Target, a Streptomyces prevent-host-death protein: MSLRAAALRTALEHALDEPVHALAIPNGIRIQVPAPDNTDTGRWRAALAALRTADRWGSNDTTDAPEIWAVVQDEVNS

Starting nanobody (VHH): AVQLQASGGGFVQPGGSLRLSCAASGFTVRLSSMGWFRQAPGKEREFVSYISLIDDSTYYADSVKGRFTISRDNSKNTVYLQMNSLRAEDTATYYCAKSDEAGRYRSESDYDYWGQGTQVTVSS

Folding the sequences together gives this model.
Amino acid sequence: MSLRAAALRTALEHALDEPVHALAIPNGIRIQVPAPDNTDTGRWRAALAALRTADRWGSNDTTDAPEIWAVVQDEVNS
Amino acid sequence: AVQLQASGGGFVQPGGSLRLSCAASGFTVRLSSMGWFRQAPGKEREFVSYISLIDDSTYYADSVKGRFTISRDNSKNTVYLQMNSLRAEDTATYYCAKSDEAGRYRSESDYDYWGQGTQVTVSS
Repeated sequence: MSLRAAALRTALEHALDEPVHALAIPNGIRIQVPAPDNTDTGRWRAALAALRTADRWGSNDTTDAPEIWAVVQDEVNS
Repeated sequence: AVQLQASGGGFVQPGGSLRLSCAASGFTVRLSSMGWFRQAPGKEREFVSYISLIDDSTYYADSVKGRFTISRDNSKNTVYLQMNSLRAEDTATYYCAKSDEAGRYRSESDYDYWGQGTQVTVSS
């Protein structure tokens, strides 16, 4: 897991006070965590600040337990 | 399962108005990024409008700015496209779409789920 990915995982765990799952994908890491309650504006603000550092981010809101996700791509240029 | 049902199309004179609806199930509209696209016969599907997942930002294709308004009603799990000052070139099949990804909205490939189209015909 890259330093960027580890930093993002740590920031989301801190912002949400939840364990954050990291999954290896081709060319990077997918990180996901349960979405905070819509009324918890502080947690949402902190989570969004962290998510904006990812290469891609979004949500999976098709279940009773919606999640937010981020993708951090591997550095191909050294 | 995600289902998107576009409706509200019809036949209208130039200068007229229509409101399209995209009824959604299988997800929470207030947490989604949603877009409208259209496809005229013989043309590629083109971006019309987008509403952002959290910050209520809206974006419009230049050809529709000032005439179309995207909105949502979370109590009805529905996204709307209000189309005013309609022109012949607005004639197309209109599609609504949902994205799991924030901040990407202009391309068909930015969207993961698509509804059935609704026909809009603008003719004198």

The site centred on the target's R56–S59 strand and the following loop at D61, with helix residues W44 and L48 alongside. The binder's CDR3 paired with the strand, CDR2 met the helix, and CDR1 reached the target loops bearing N38, D61 and P66. Numbering is sequential along each chain, not by an antibody scheme. All structures and binding effects described here, however plausible, were computed rather than measured.

## Mutant 1

G26Y+L53N+E101G came out far behind the starting design, the first incumbent, in the prediction. Binder E101 had formed a salt bridge with target R56 and lain against target W69, neither of which glycine can do. That loss was a likely cause, since binder G26 and L53 had only grazed the target, but the mutant gave no reliable pose.

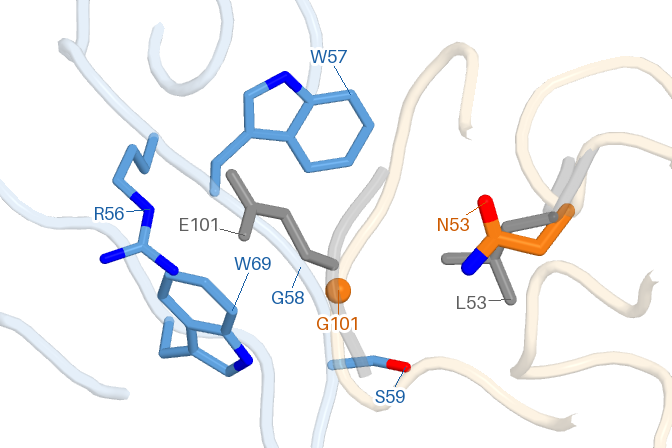
E101G and L53N laid onto the incumbent's pose near target R56, S59 and W69, with old side chains gray, new ones orange and target residues blue. In every panel, a dashed line is a polar contact in that particular model; the text counts only contacts that most of the models share.

## Mutant 2

R30Y+S32R was predicted to bind more weakly. Binder R30 had rested on target N38, and binder S32 had hydrogen-bonded to target D61. Arginine could complement that aspartate's charge but may have been too long for the space; the mutant's placement was too uncertain to tell.

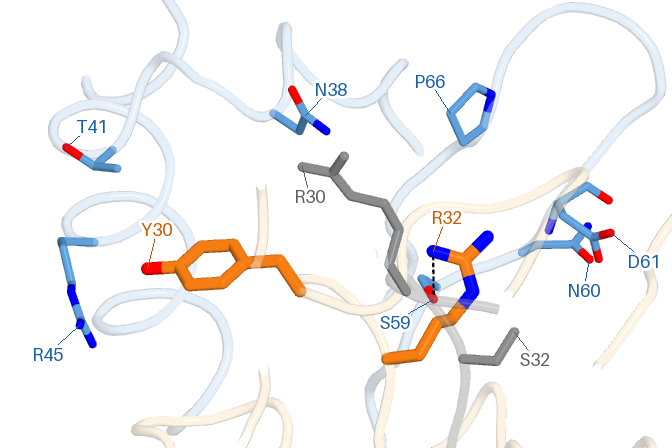
S32R and R30Y with target N38, S59 and D61.

## Mutant 3

L31H+A102I was predicted to destabilize the complex greatly. Binder L31 had contacted target D61 and P66, while binder A102 had paired backbone to backbone with target W57. No dependable pose emerged, and either a polar ring at 31 or a branched side chain crowding the strand could have been responsible.

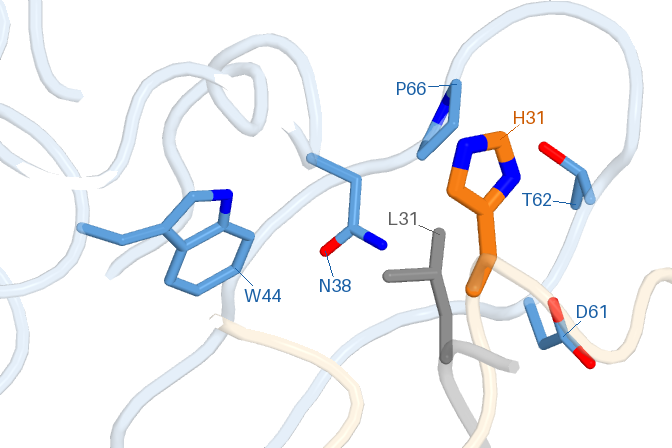
L31H among target N38, W44, D61 and P66.

## Mutant 4

F27H+L31Q fell far behind in the prediction. Binder F27 had only brushed the target, whereas binder L31 had supplied both packing and a backbone hydrogen bond to target S59. The mutant could not be placed reliably, but a second setback involving a polar residue at 31 suggested that leucine's hydrophobicity mattered.

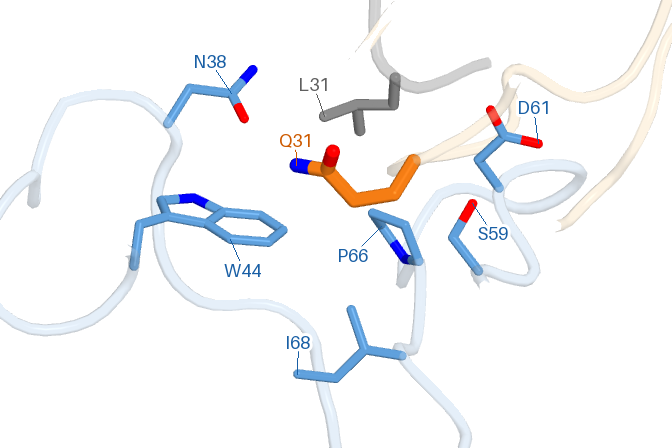
L31Q laid onto the incumbent's pose beside target W44, S59, D61 and P66.

## Mutant 5

R30W+A102S+Y105L came out about level with the incumbent in the prediction and was not kept. Binder W30 retained the contact with target N38 and added target W44, and binder S102 made extra hydrogen bonds to target W57. Binder position 105 had no lasting contact either way. Elsewhere, binder S32 lost its bond to target D61, and binder R104 no longer sat near the like-charged target R56. Gains and losses may have cancelled.

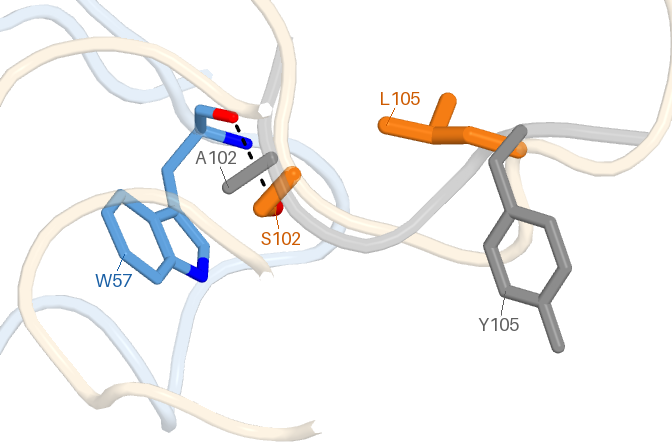
A102S and Y105L with target W57.

## Mutant 6

With L53F alone, predicted binding was weaker. Binder L53 had made only glancing contact with target S59, yet enlarging it left no trustworthy pose. Light contact evidently did not guarantee room for a rigid ring.

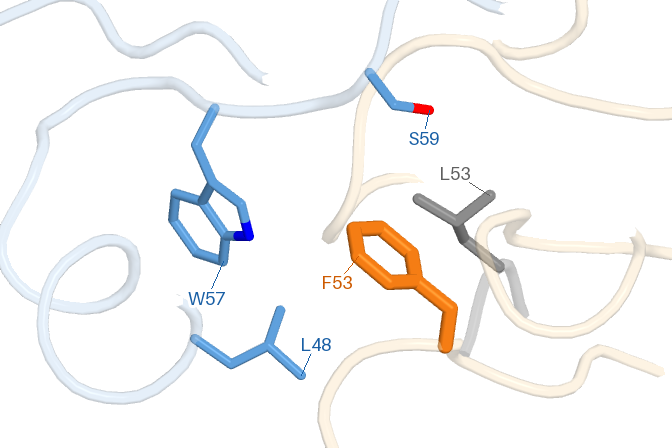
L53F near target L48, W57 and S59.

## Mutant 7

L53W was predicted to bind much more weakly. Again the binder leucine's faint contact with target S59 gave way to an uncertain pose. The larger ring fared worse than phenylalanine, which suggested a size limit beside the target strand.

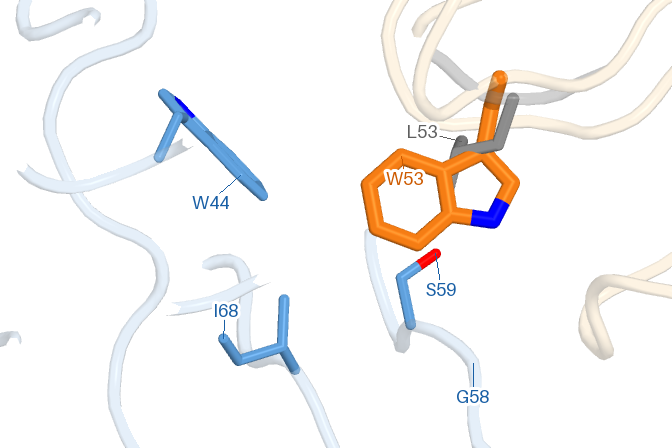
L53W near target W44, G58, S59 and I68.

## Mutant 8

D100R+A102M came out behind in the prediction. Binder D100 had paired with the backbone of target S59 while lying near the like-charged target D61, so a positive charge might have helped. No clear pose resulted, perhaps because two long side chains disturbed the backbone pairing with target W57 and S59.

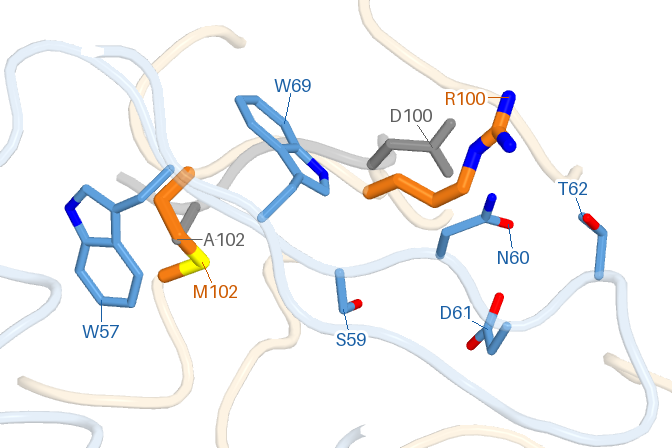
D100R and A102M with target W57, S59 and D61.

## Mutant 9

The single edit E101Q was predicted to destabilize the complex severely. Glutamine keeps roughly the shape of glutamate but lacks the charge for a salt bridge with target R56. The mutant had no reliable pose, and so large an effect from so small an edit pointed to that charge as an anchor.

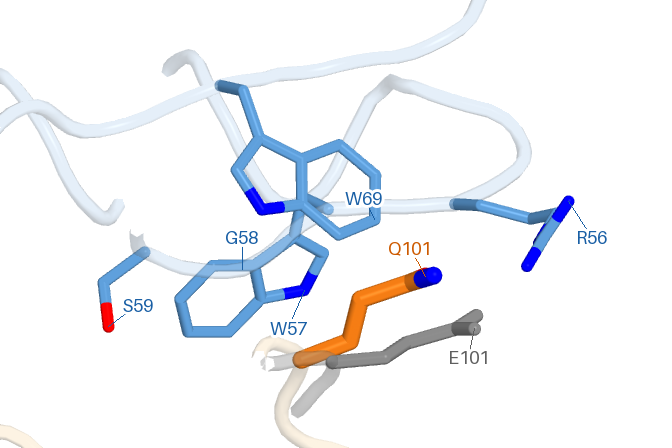
E101Q laid onto the incumbent's pose beside target R56 and W69.

## Mutant 10

A102S by itself was predicted to bind more weakly. Binder A102 had sat against target W57, and the serine hydrogen bonds seen in mutant 5 could not be confirmed in this uncertain structure. A small nonpolar methyl group apparently suited the spot better, and the other edits in mutant 5 may have masked a cost.

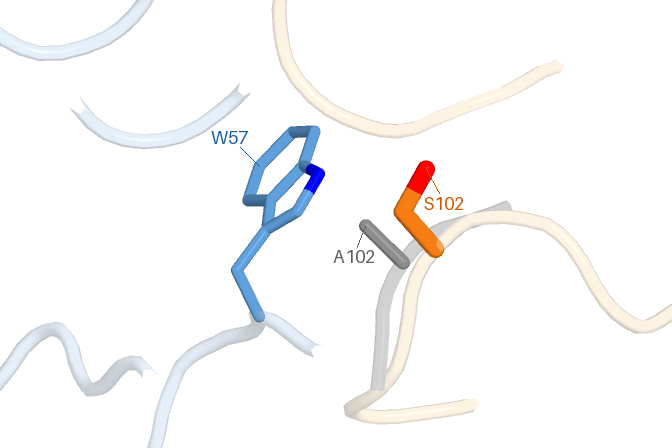
A102S beside target W57.

## Mutant 11

L53S+E101I+R104W came out far behind in the prediction. Replacing binder R104 removed a positive charge near target R56, but replacing binder E101 removed that arginine's salt-bridge partner. With no dependable pose the effects were inseparable, although mutant 9 suggested that losing the glutamate would suffice.

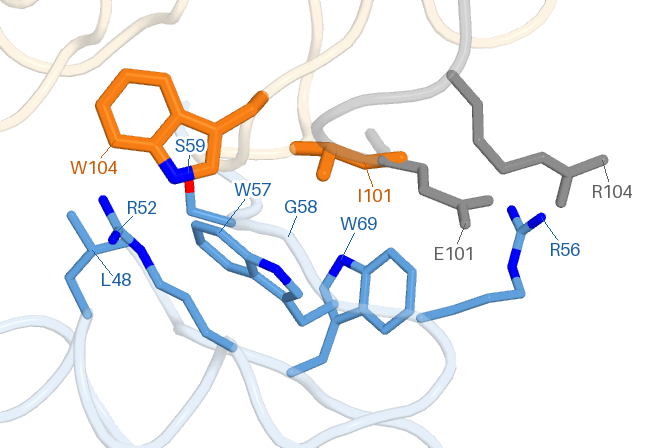
E101I and R104W with target R52, R56 and W69.

## Mutant 12

I54V+S109E came out ahead in the prediction and became the incumbent. Binder V54 lay against target W44 and L48 as isoleucine had, and binder position 109 made no lasting contact before or after. Binder D100 no longer sat near target D61, possibly easing repulsion, but binder L31 lost target P66 and binder S32 lost its bond to target D61. These contacts did not clearly explain the gain.

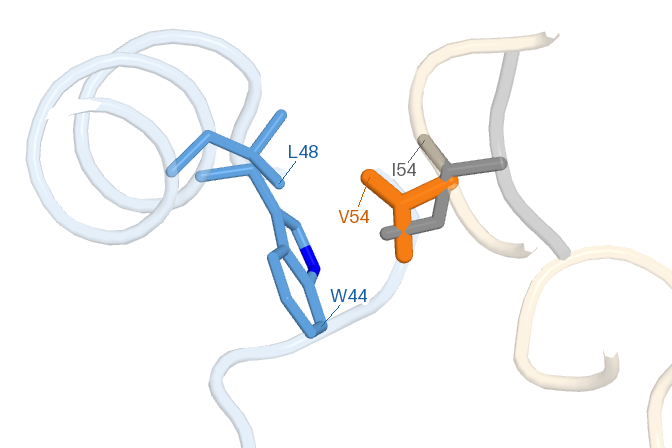
I54V against target W44 and L48.

## Mutant 13

R30E+L53F+E109S was predicted to bind far more weakly than the new incumbent. In that incumbent, binder R30 hydrogen-bonded to the backbone of target N38, and binder L53 lay along target W57, G58 and S59. The mutant, which could not be placed with confidence, removed that hydrogen-bond donor, repeated the unfavorable phenylalanine and undid S109E. Any of these could have contributed.

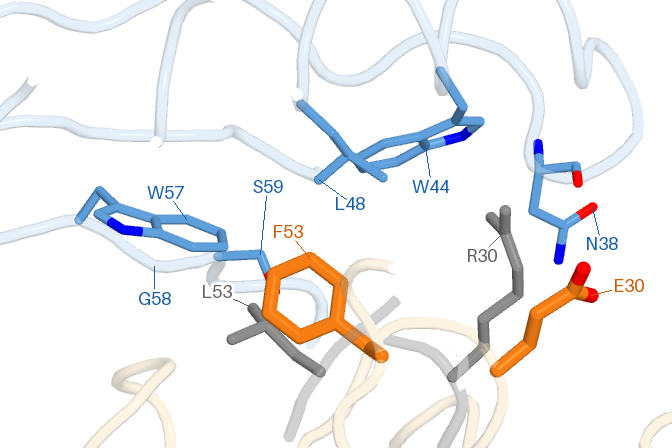
L53F and R30E with target N38, W44, W57 and S59.

## Mutant 14

R30W was predicted to stabilize the complex and was carried forward. The binder traded a hydrogen bond to the backbone of target N38 for packing against target N38 and W44, and binder L31 gained packing against target S59. The broad indole probably covered the hydrophobic surface at target W44 better than arginine could. This isolated a benefit that had not been apparent in mutant 5.

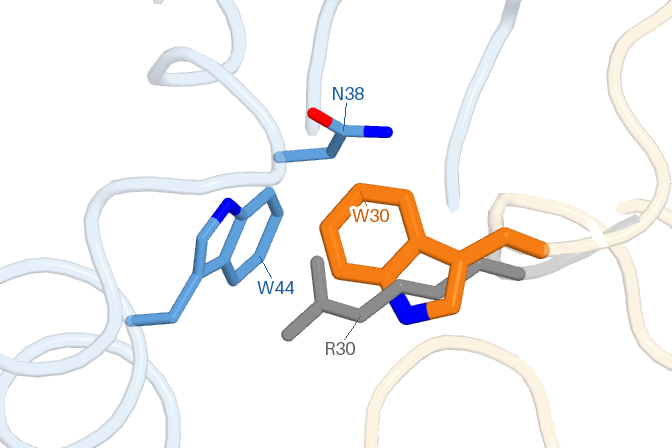
R30W beside target N38 and W44.

## Mutant 15

V29F+D55E+D100S was predicted to bind more tightly, and all three edits joined the incumbent. Binder E55 preserved the aspartate's salt bridge with target R52 and contact with target L48, while binder position 29 still had no steady partner. Binder S100 kept the backbone pairing with target S59 without carrying a negative charge.

Nearby, binder F27 settled against target D61 and T62, and binder T28 now bonded backbone to backbone with target D61, although binder L31 lost contact with that residue. A better-seated CDR1 may have explained the gain, but no single edit could be credited.

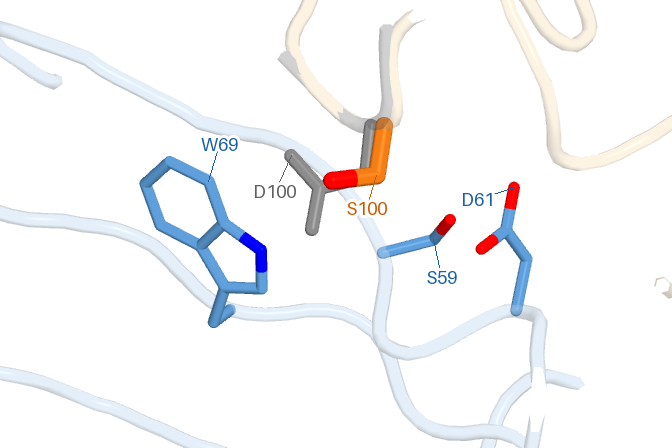
D100S with target S59, D61 and W69.

## Mutant 16

F27Y+S32D dropped far behind in the prediction. Binder Y27 kept target D61 but lost target T62. Binder S32 had regained its hydrogen bond to target D61 in the incumbent, whereas aspartate made no stable contact, plausibly because the two carboxylates repelled each other. The binder shifted, its T28 exchanged backbone pairing for other contacts, and its L31 lost the bond to target S59.

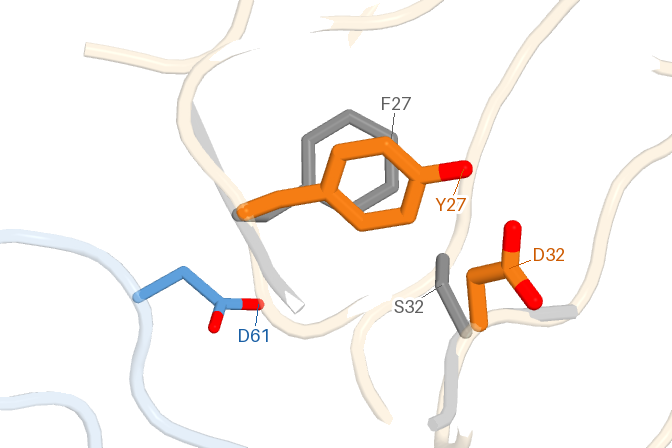
F27Y and S32D near target D61, with the old binder laid onto the new pose.

## Mutant 17

For L31F+S99T+R104P, the prediction was a much less stable complex. Binder L31 had nestled among target A35, W44, S59 and P66, binder S99 had skimmed target D61, and binder R104 had lain near target R56. No convincing pose remained. Phenylalanine may have overfilled the leucine's space, or proline may have distorted CDR3.

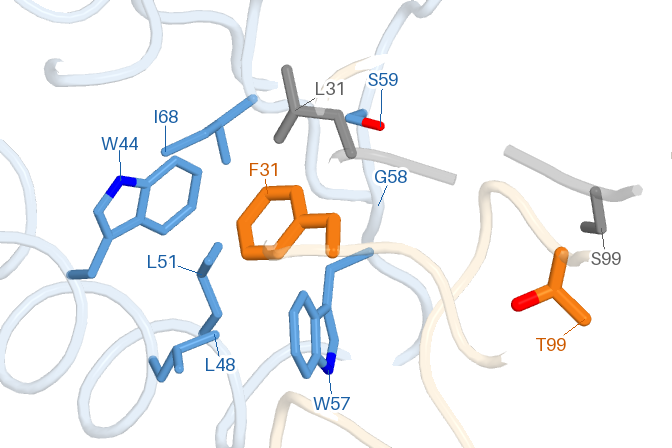
L31F and S99T with target W44, L48, W57 and S59.

## Mutant 18

T28R+W30L was predicted to bind more weakly. Binder R28 reached target P36, N38 and P66, but its bond to target D61 no longer joined the two backbones. Binder L30 kept target N38 and W44 while losing target D37, and binder F27 came away from target D61 and T62. The arginine's new contacts apparently did not repay the lost pairing and aromatic packing.

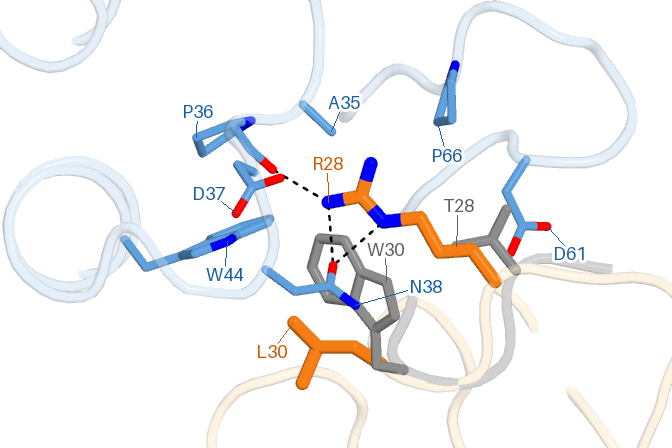
T28R and W30L among target P36, D37, N38, W44 and D61.

## Mutant 19

K98Y came out far behind in the prediction. Binder K98 had formed a salt bridge with target D61, which tyrosine scarcely reached. Binder T28 also lost its backbone pairing with that aspartate, binder F27 lost target T62, and binder E55 lost target L48. The lysine's charge therefore seemed to support the surrounding interface as well.

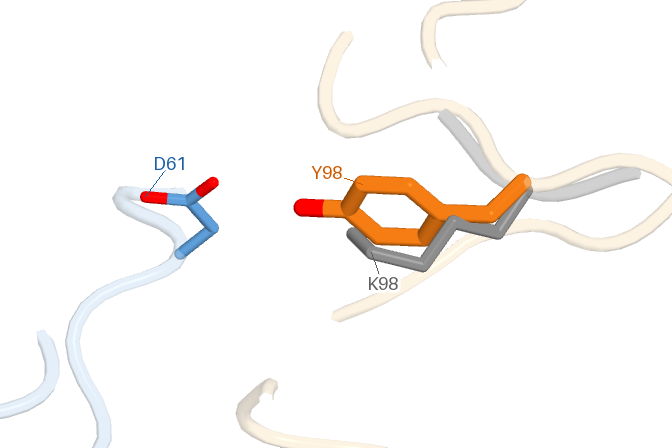
K98Y beside target D61.

## The resulting design

The best design overall was mutant 15: AVQLQASGGGFVQPGGSLRLSCAASGFTFWLSSMGWFRQAPGKEREFVSYISLVEDSTYYADSVKGRFTISRDNSKNTVYLQMNSLRAEDTATYYCAKSSEAGRYRSEEDYDYWGQGTQVTVSS

It carried V29F+R30W+I54V+D55E+D100S+S109E and came out far ahead of the start in the prediction, with moderate confidence in the modelled interface.

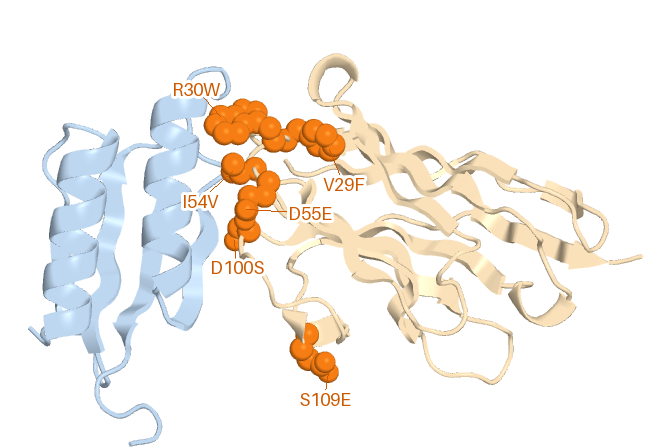
The whole final complex, with the target pale blue, the binder pale orange and side chains that differ from the start as orange spheres.

## What the predictions favored

The predictions favored a binder that paired with the target strand and met a charge at each end: binder E101 against target R56, and binder K98 against target D61. Single edits removing either charge were very costly. Between them, small binder residues S100 and A102 bonded to the backbone of target S59 and W57, with alanine preferred to serine at 102.

Around target W44 and L48, the favored binder surface was hydrophobic, with tryptophan at 30, leucine at 31 and a compact aliphatic residue at 54. An acidic binder residue at 55 met target R52, while binder F27, T28 and S32 gathered around target D61. Of the retained edits, only R30W was shown to help on its own.

The predictions argued against neutralizing binder positions 98 or 101 and against aromatic rings in place of binder L53. Less certainly, because those edits came in combinations, they also disfavored polar or aromatic residues at binder position 31, charged residues at 32 and bulky ones at 102.